Researcher: The target is a NifU family protein from Actinomycetes: MSEQSLAPIPMHPEPVSHDSLALRWVIPAGLIPCGVPVALPRPLAELFDEGLLVKALVEESAIWLWIGEGQSWSTLGVQVRSALGESLRHLDQWRIESDDETVLNLVATGVLDGPVGDVIRSHGGCVELACVTGNTVTVRMSGACSSCPAIGFTLRNRIEQEIRRRYSSLDKVLAA

The starting nanobody, with both chains numbered sequentially: EVQLVESGGGLVQAGGSLRLSCVASGITVEDEYMAWYRQPPGNERDWVATIVGDLLEYADSVKGRFTVSRDNAKNTLYLQMNSLEPEDTATYYCWDAGTQIWGQGTLVTVSS

Predicted complex (target, then binder):
């Protein structure tokens, strides 16, 4: 079953707050193994050959794509979406090498830059990714949130919940 | 400077309709990859719909009820929302992929 169905695969981009050259393209979970693409269908491969795309990473329900320096999603967005959509019709042509720590690092960073991190920052706190080792994420909280153990525990549990939604193999989130 | 300004939100009964507007400045709506998102109270921002060129895509939860369109002369993106349900209650945001700019949002409350 290497050919795609006749129906278009649903997808949409999500912003990446810390990197204007990246978009996170949400797709149905489990279509492509997580990790680093080492072979791609021609529509996407051609964009890499031209230097228009420079990096890709696959998480459980999304594909991250980076455009090259000096490019803009205003000029490339339609072309990239079209190439990605066509490439997803040829799932057998994707070859992905596993890189669990890189994928988990990306997911964790996205969660900390998202709504959970926003809540922490709105109350005078700070949260940052300290490290990823295997399937364990270590975060560092500081500021107002670090002065109350009950708040810190609750926030860490919320972070863990959000990371696990995107990375189901997560072991745990530790405080540094 | 790029700005997106949403309007048209409000209180509506279940089954009712609303049309949201997103007026853009600093970009040309016709040329942009744009989307509508919504943030239900206490929840994360969810994708609603995308427009890019002639392509329209919708989240399954709104398909058949919501329609995205644009008026290039007014540089405005629209979201027509029909058959509203209480689960549609959220702050609605427009977003431009090219600049990665969000609007300020407009609140829609659907009462049962």
């Amino acid at each position: 079953m290497s050919e795609q169905s006749l129906a278009p695969i649903p997808m949409h981009p999500e912003p990446v707050s810390h990197d204007s050259l990246a978009l996170r393209w949400v797709i149905p979970a489990g279509l492509i193994p997580c990790g680093v693409p080492v072979a791609l269908p021609r529509p996407l491969a051609e964009l890499f050959d031209e230097g228009l795309l420079v990096k890709a990473l696959v998480e459980e329900s999304a594909i991250w794509l980076w455009i090259g320096e000096g490019q803009s999603w205003s000029t490339l967005g339609v072309q990239v979406r079209s190439a990605l959509g066509e490439s997803l019709r040829h799932l057998d042509q994707w070859r992905i090498e596993s890189d669990d720590e890189t994928v988990l690092n990306l997911v964790a960073t996205g969660v900390l830059d998202g709504p959970v991190g926003d809540v922490i920052r709105s109350h005078g706190g700070c949260v940052e990714l300290a490290c990823v080792t295997g399937n364990t994420v270590t975060v560092r909280m500081s500021g107002a949130c670090s002065s109350c153990p009950a708040i810190g525990f609750t926030l860490r549990n919320r972070i863990e919940q959000e990371i696990r939604r995107r990375y189901s193999s997560l072991d745990k989130v530790l405080a540094a | 400077e790029v700005q997106l300004v949403e309007s048209g939100g409000g209180l509506v009964q279940a089954g009712g309709s609303l049309r949201l507007s997103c007026v853009a400045s600093g970009i040309t709506v016709e040329d942009e990859y744009m989307a509508w998102y919504r943030q239900p109270p206490g929840n994360e921002r969810d994708w609603v719909a995308t427009i890019v060129g002639d392509l329209l895509e919708y989240a399954d939860s709104v398909k058949g009820r919501f329609t995205v369109s644009r008026d290039n002369a007014k540089n405005t993106l629209y979201l027509q929302m029909n058959s509203l349900e209480p689960e549609d209650t959220a702050t609605y945001y427009c977003w431009d992929a090219g600049t990665q700019i969000w609007g300020q949002g407009t609140l829609v409350t659907v009462s049962s």

Modeller: All structures and binding outcomes here are computed predictions, not measurements.

Researcher: Binder Tyr33 in CDR1 lies against target Pro13, Trp25 and Gly77 and hydrogen-bonds to Arg81. In CDR2, Leu56 has no stable contact and Glu57 salt-bridges to that arginine. Tyr33Trp, Leu56Thr and Glu57Asp: tighter, looser or the same?

Modeller: Predicted looser, with no reliable pose to show which swap matters. The starting design remains the parent.

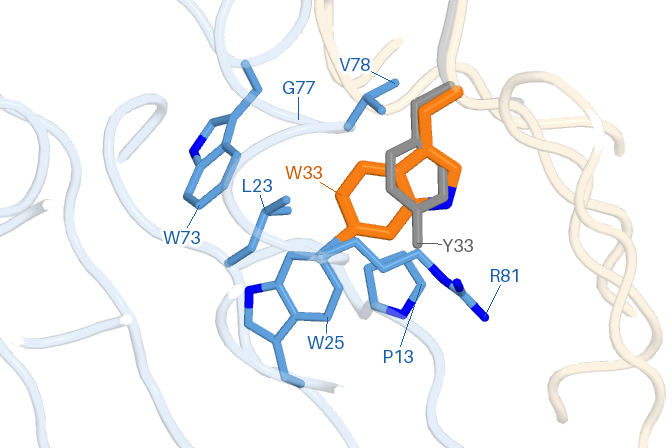
Tyr33Trp near target Pro13, Trp25 and Arg81, with the old side chain gray, the new one orange and target residues blue. Only one of the repeated predictions is pictured each time, with dashes for its possible hydrogen bonds; the discussion ignores those that don't recur across predictions.

Researcher: Gln100 in CDR3 rests on target Ser20. Should I worry about Gln100Trp?

Modeller: Yes, predicted binding worsens sharply and the pose becomes uncertain. The large ring may not fit beside that target loop.

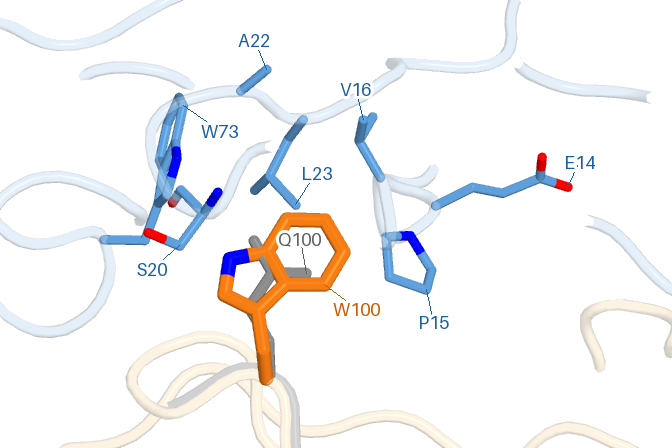
Gln100Trp laid onto the parent's pose, near target Pro15, Ser20 and Leu23.

Researcher: Binder Glu32 hydrogen-bonds to target Ser74, Glu57 pairs with Arg81, and Gly98 grazes Ser72 through Ser74. Do Glu32Gln, Glu57Trp and Gly98Ile enhance binding?

Modeller: No, it is predicted to be greatly diminished, with no dependable pose. Lost charge or added bulk could be responsible.

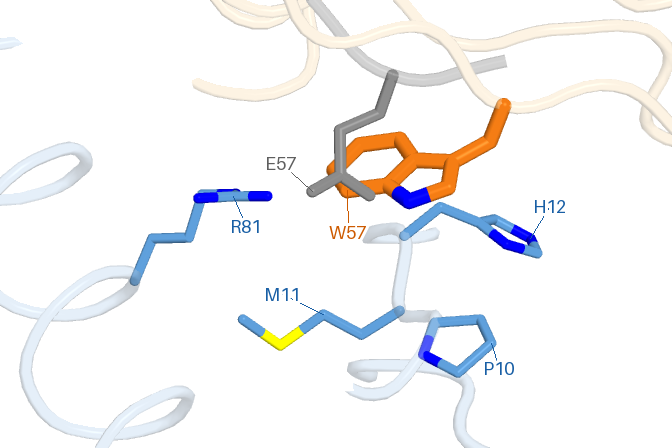
Glu57Trp near target Met11, His12 and Arg81.

Researcher: Trp95 in CDR3 covers target Pro13, Pro15 and Leu23. Is Trp95Tyr good or bad?

Modeller: Very bad in the prediction, which finds no convincing pose. Tyrosine's smaller, more polar ring probably covers this hydrophobic patch less well.

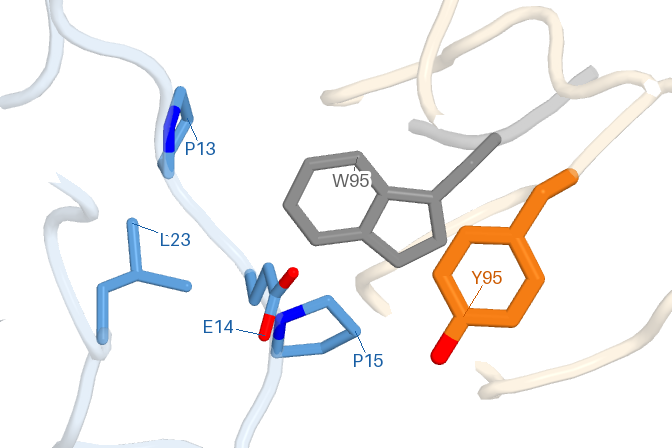
Trp95Tyr near target Pro13, Pro15 and Leu23.

Researcher: Estimate the effect of Tyr33Trp alone, replacing the tyrosine that meets target Pro13, Trp25, Gly77 and Arg81.

Modeller: It likely impairs binding. Tryptophan reaches target Leu23 but loses Arg81, and may be too bulky against the helix.

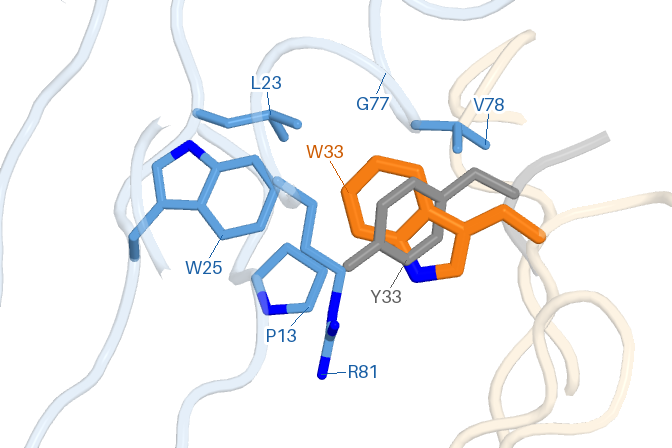
Tyr33Trp near target Leu23, Trp25 and Arg81.

Researcher: Binder Val52 touches target Val78, while Tyr33 and Glu57 both hold Arg81. Your verdict on Tyr33Met, Val52Ile and Glu57Asp?

Modeller: Predicted much tighter, making this the parent. Met33 lies on target Trp25 and Gly77, Ile52 spans Pro13, Val78 and Arg81, and Asp57 gives up the salt bridge. Binder Glu44 moves away from target Glu162's like charge and gains a bridge to Arg158. Flexible methionine may allow better seating, but no swap can be credited alone.

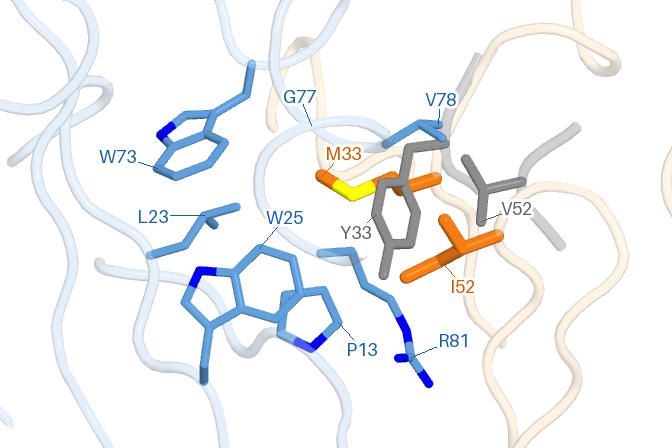
Tyr33Met and Val52Ile near target Trp25, Gly77, Val78 and Arg81.

Researcher: Glu32 hydrogen-bonds to target Ser74. Might Glu32Ser wreck binding?

Modeller: No, it seems to leave predicted binding alone. Serine makes no lasting contact, suggesting that bond is dispensable. The parent stays.

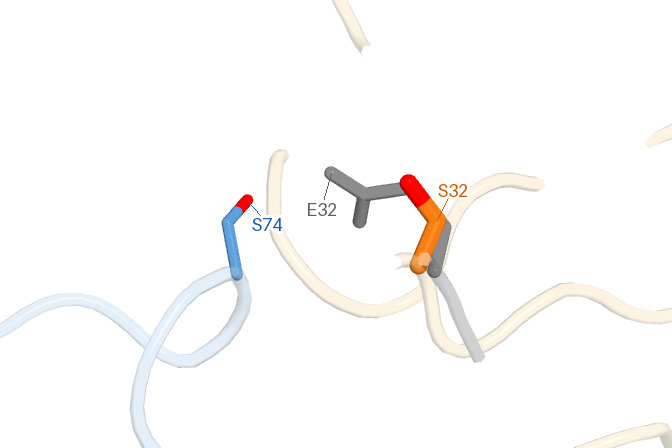
Glu32Ser near target Ser74.

Researcher: Binder Asp31 brushes target Val78, Met33 sits on Trp25 and Gly77, and Asp96 has no regular partner. Is binding enhanced by Asp31Asn, Met33Lys and Asp96Asn?

Modeller: No, it falls steeply in the prediction, with no trustworthy pose. Lysine's charge may suit that nonpolar spot poorly, though the other swaps could contribute.

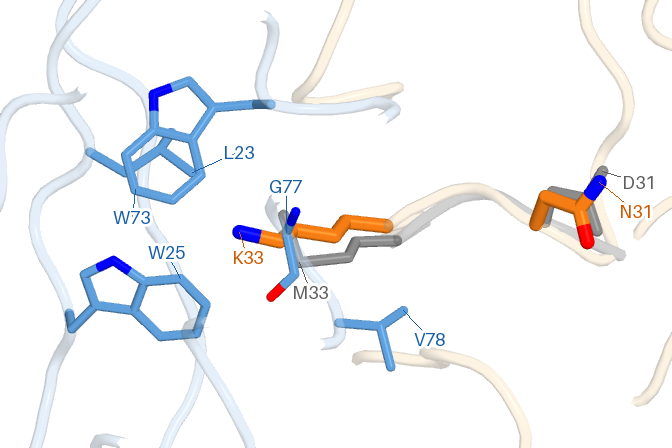
Met33Lys and Asp31Asn laid onto the parent's pose, near target Trp25, Gly77 and Val78.

Researcher: Thr99 in CDR3 only skims target Ser74. Good or bad: Thr99Asn?

Modeller: Good, by prediction, and it becomes the parent. Asparagine also just skims Ser74, but binder Gly98 gains a backbone-to-backbone hydrogen bond with that serine. Asparagine may let the loop bend more favorably.

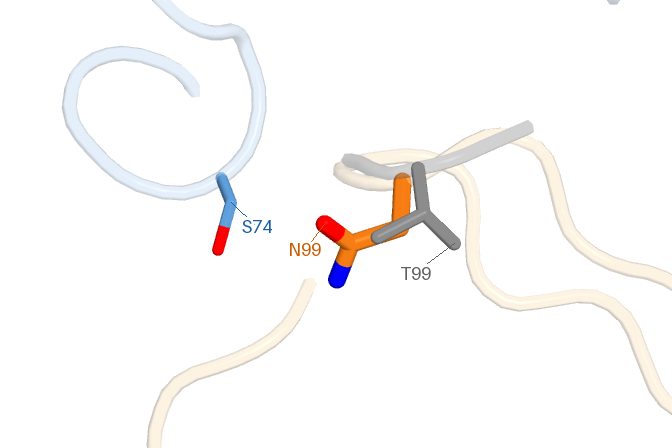
Thr99Asn near target Ser74.

Researcher: Met33 now touches target Trp25, Trp73 and Gly77. Does Met33Trp improve, impair or maintain binding?

Modeller: It likely impairs it severely. Tryptophan adds target Pro13 and Leu23, but binder Thr50 loses His12 and Ile52 loses Pro13. The ring seems to gain contacts at its neighbors' expense.

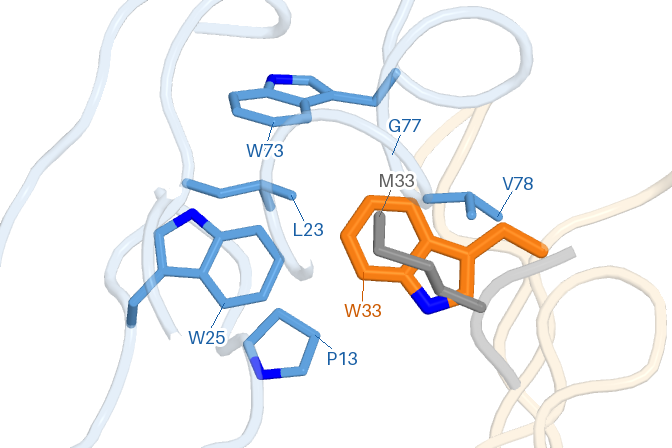
Met33Trp near target Pro13, Leu23, Trp25 and Trp73.

Researcher: Binder Asp31 grazes target Val78, Thr50 rests on His12, and Asp57 now hydrogen-bonds to Met11's backbone. Tighter or looser with Asp31Asn, Thr50Arg and Asp57Ser?

Modeller: Far looser, as modelled. Asn31 has no firm contact and Ser57 hardly reaches target Met11. Arg50 takes over that backbone bond but sits near target Arg81, so repulsion is a plausible cause.

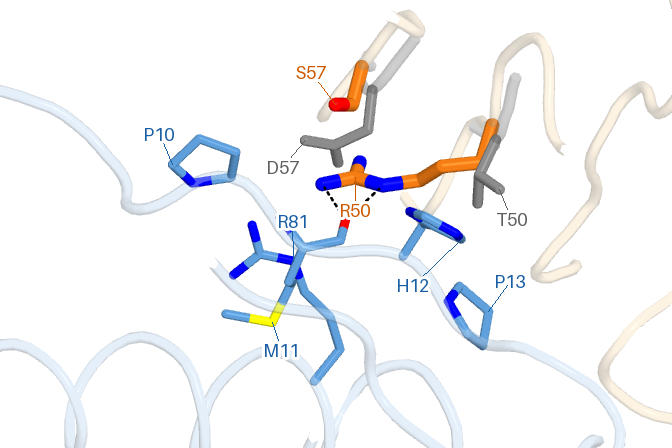
Thr50Arg and Asp57Ser near target Met11, His12 and Arg81.

Researcher: Binder Glu32 bonds to target Ser74, Ile52 contacts Pro13, Val78 and Arg81, and Leu55 touches Pro8 and Arg81. Should Glu32Thr, Ile52Thr and Leu55Phe worry me?

Modeller: No, they should enhance predicted binding, and this becomes the parent. Thr32 only brushes target Val78, Thr52 keeps Val78 and Arg81, and Phe55 keeps leucine's partners. Binder Tyr37 regains a hydrogen bond to target Pro13's backbone. An aromatic face may suit proline and arginine, though the swaps aren't tested separately.

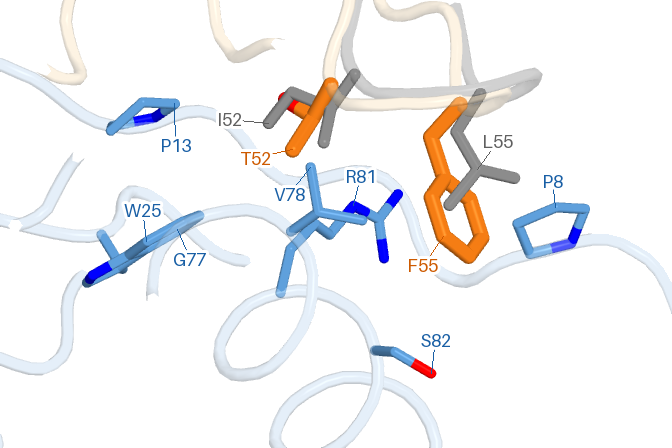
Ile52Thr and Leu55Phe near target Pro8, Val78 and Arg81.

Researcher: In CDR3, Ala97 grazes target Pro13 and Trp73, Gly98 bonds to Ser74's backbone, and Asn99 skims that serine. Do Ala97Ile, Gly98Arg and Asn99Lys enhance binding?

Modeller: No, the expected loss is large. Ile97 reaches target Leu23, Arg98 leans on Ser74 without the backbone bond, and Lys99 finds no steady partner. The loop may need small residues to sit close.

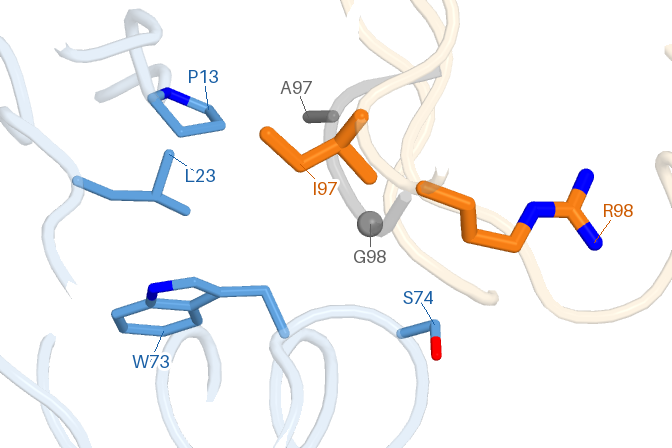
Ala97Ile and Gly98Arg near target Leu23, Trp73 and Ser74.

Researcher: Thr32 only brushes target Val78. Is Thr32Ile good or bad?

Modeller: Neither, in the prediction, so the parent stays. Isoleucine makes the same marginal contact, consistent with a tolerant position at the rim.

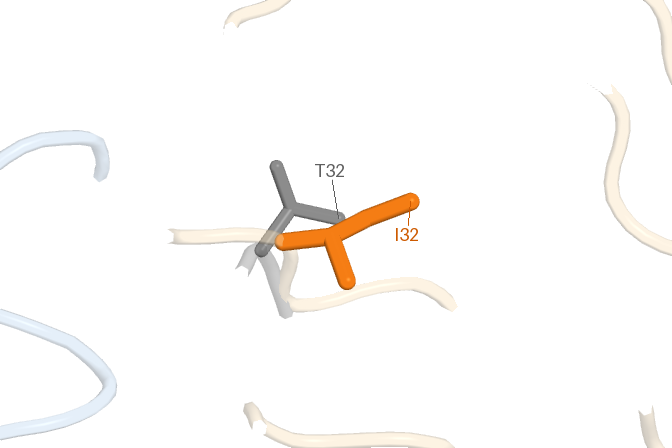
Thr32Ile, with no target residue close enough to draw.

Researcher: Binder Thr52 touches target Val78 and Arg81, Phe55 touches Pro8 and Arg81, and Gln100 now hydrogen-bonds to Ser20's backbone. Your estimate for Thr52Trp, Phe55Leu and Gln100Phe?

Modeller: They likely impair binding greatly. Trp52 adds target Trp25 and Gly77, while Leu55 loses Pro8. Phe100 spreads over target Pro15, Leu23 and Trp73 but cannot keep glutamine's bond. Binder Asp57 loses the salt bridge it has in the parent, to target Arg81. The new rings may push the binder out of position.

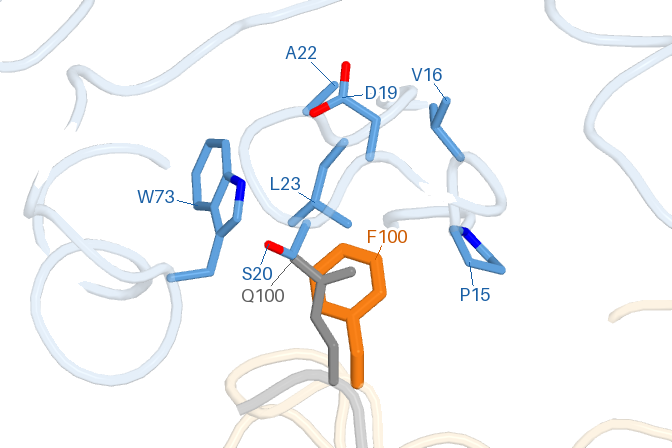
Gln100Phe near target Pro15, Ser20, Leu23 and Trp73.

Researcher: Binder Asp31 lightly touches target Val78, Ala97 grazes Pro13 and Trp73, and Asn99 skims Ser74. What's the verdict on Asp31Glu, Ala97Gln and Asn99Ile?

Modeller: Predicted much looser. Glu31 and Ile99 stay marginal and Gln97 presses on target Pro13. Binder Met33 loses target Trp25 and Trp73, and Tyr37 loses its backbone bond. Crowding at 97 is one possible explanation.

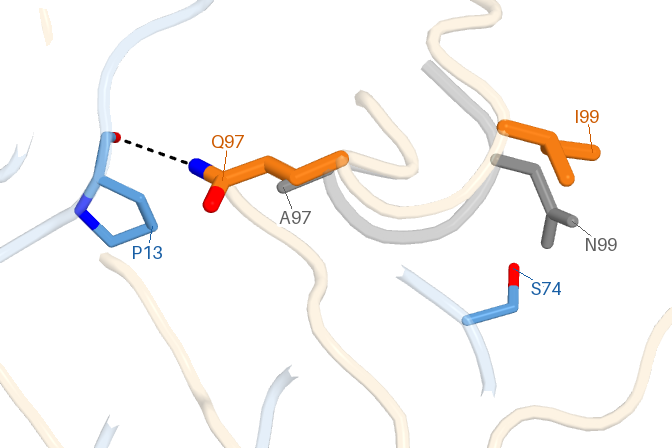
Ala97Gln and Asn99Ile near target Pro13 and Ser74.

Researcher: Which design is best overall?

Modeller: The one carrying Glu32Thr, Tyr33Met, Val52Thr, Leu55Phe, Glu57Asp and Thr99Asn. It has a confident modelled interface and is predicted to bind far better than the start: EVQLVESGGGLVQAGGSLRLSCVASGITVEDTMMAWYRQPPGNERDWVATITGDFLDYADSVKGRFTVSRDNAKNTLYLQMNSLEPEDTATYYCWDAGNQIWGQGTLVTVSS

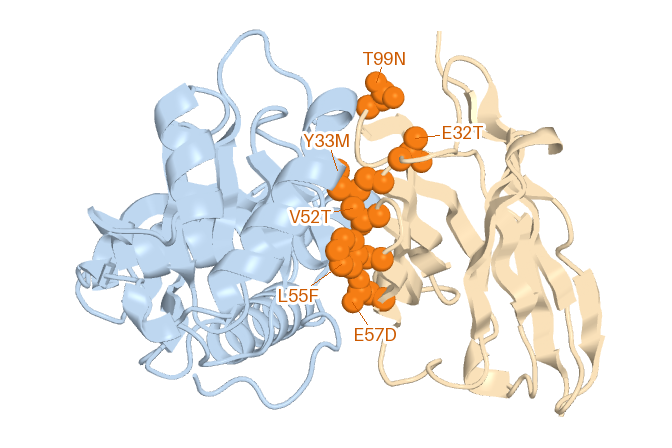
The final complex, with the target pale blue, the binder pale orange and the changed side chains as orange spheres.

Researcher: What does this target want from a binder?

Modeller: The predictions favor Trp95 over target Pro13, Pro15 and Leu23, and a flexible, nonpolar Met33 against Trp25, Trp73 and Gly77. Around target Arg81, the best design has compact Thr52, aromatic Phe55 and acidic Asp57, though these arrive in combinations. CDR3 does best with small Ala97 and Gly98, followed by Asn99 and Gln100, where binder positions 98 and 100 bond to the target backbone at Ser74 and Ser20.

The framework contributes too, though no swap tests it. Binder Tyr37 bonds to target Pro13, Trp47 joins CDR2's Thr50 on His12, and Glu44 pairs with Arg158. Binder position 32 appears tolerant.

The predictions disfavor tryptophan at 33 or 100 and tyrosine at 95. Less certainly, they argue against positive charge at 33 or 50, a big ring at 52, and bulk at 97 or 98. Extra contacts can come with weaker predicted binding when existing ones are displaced.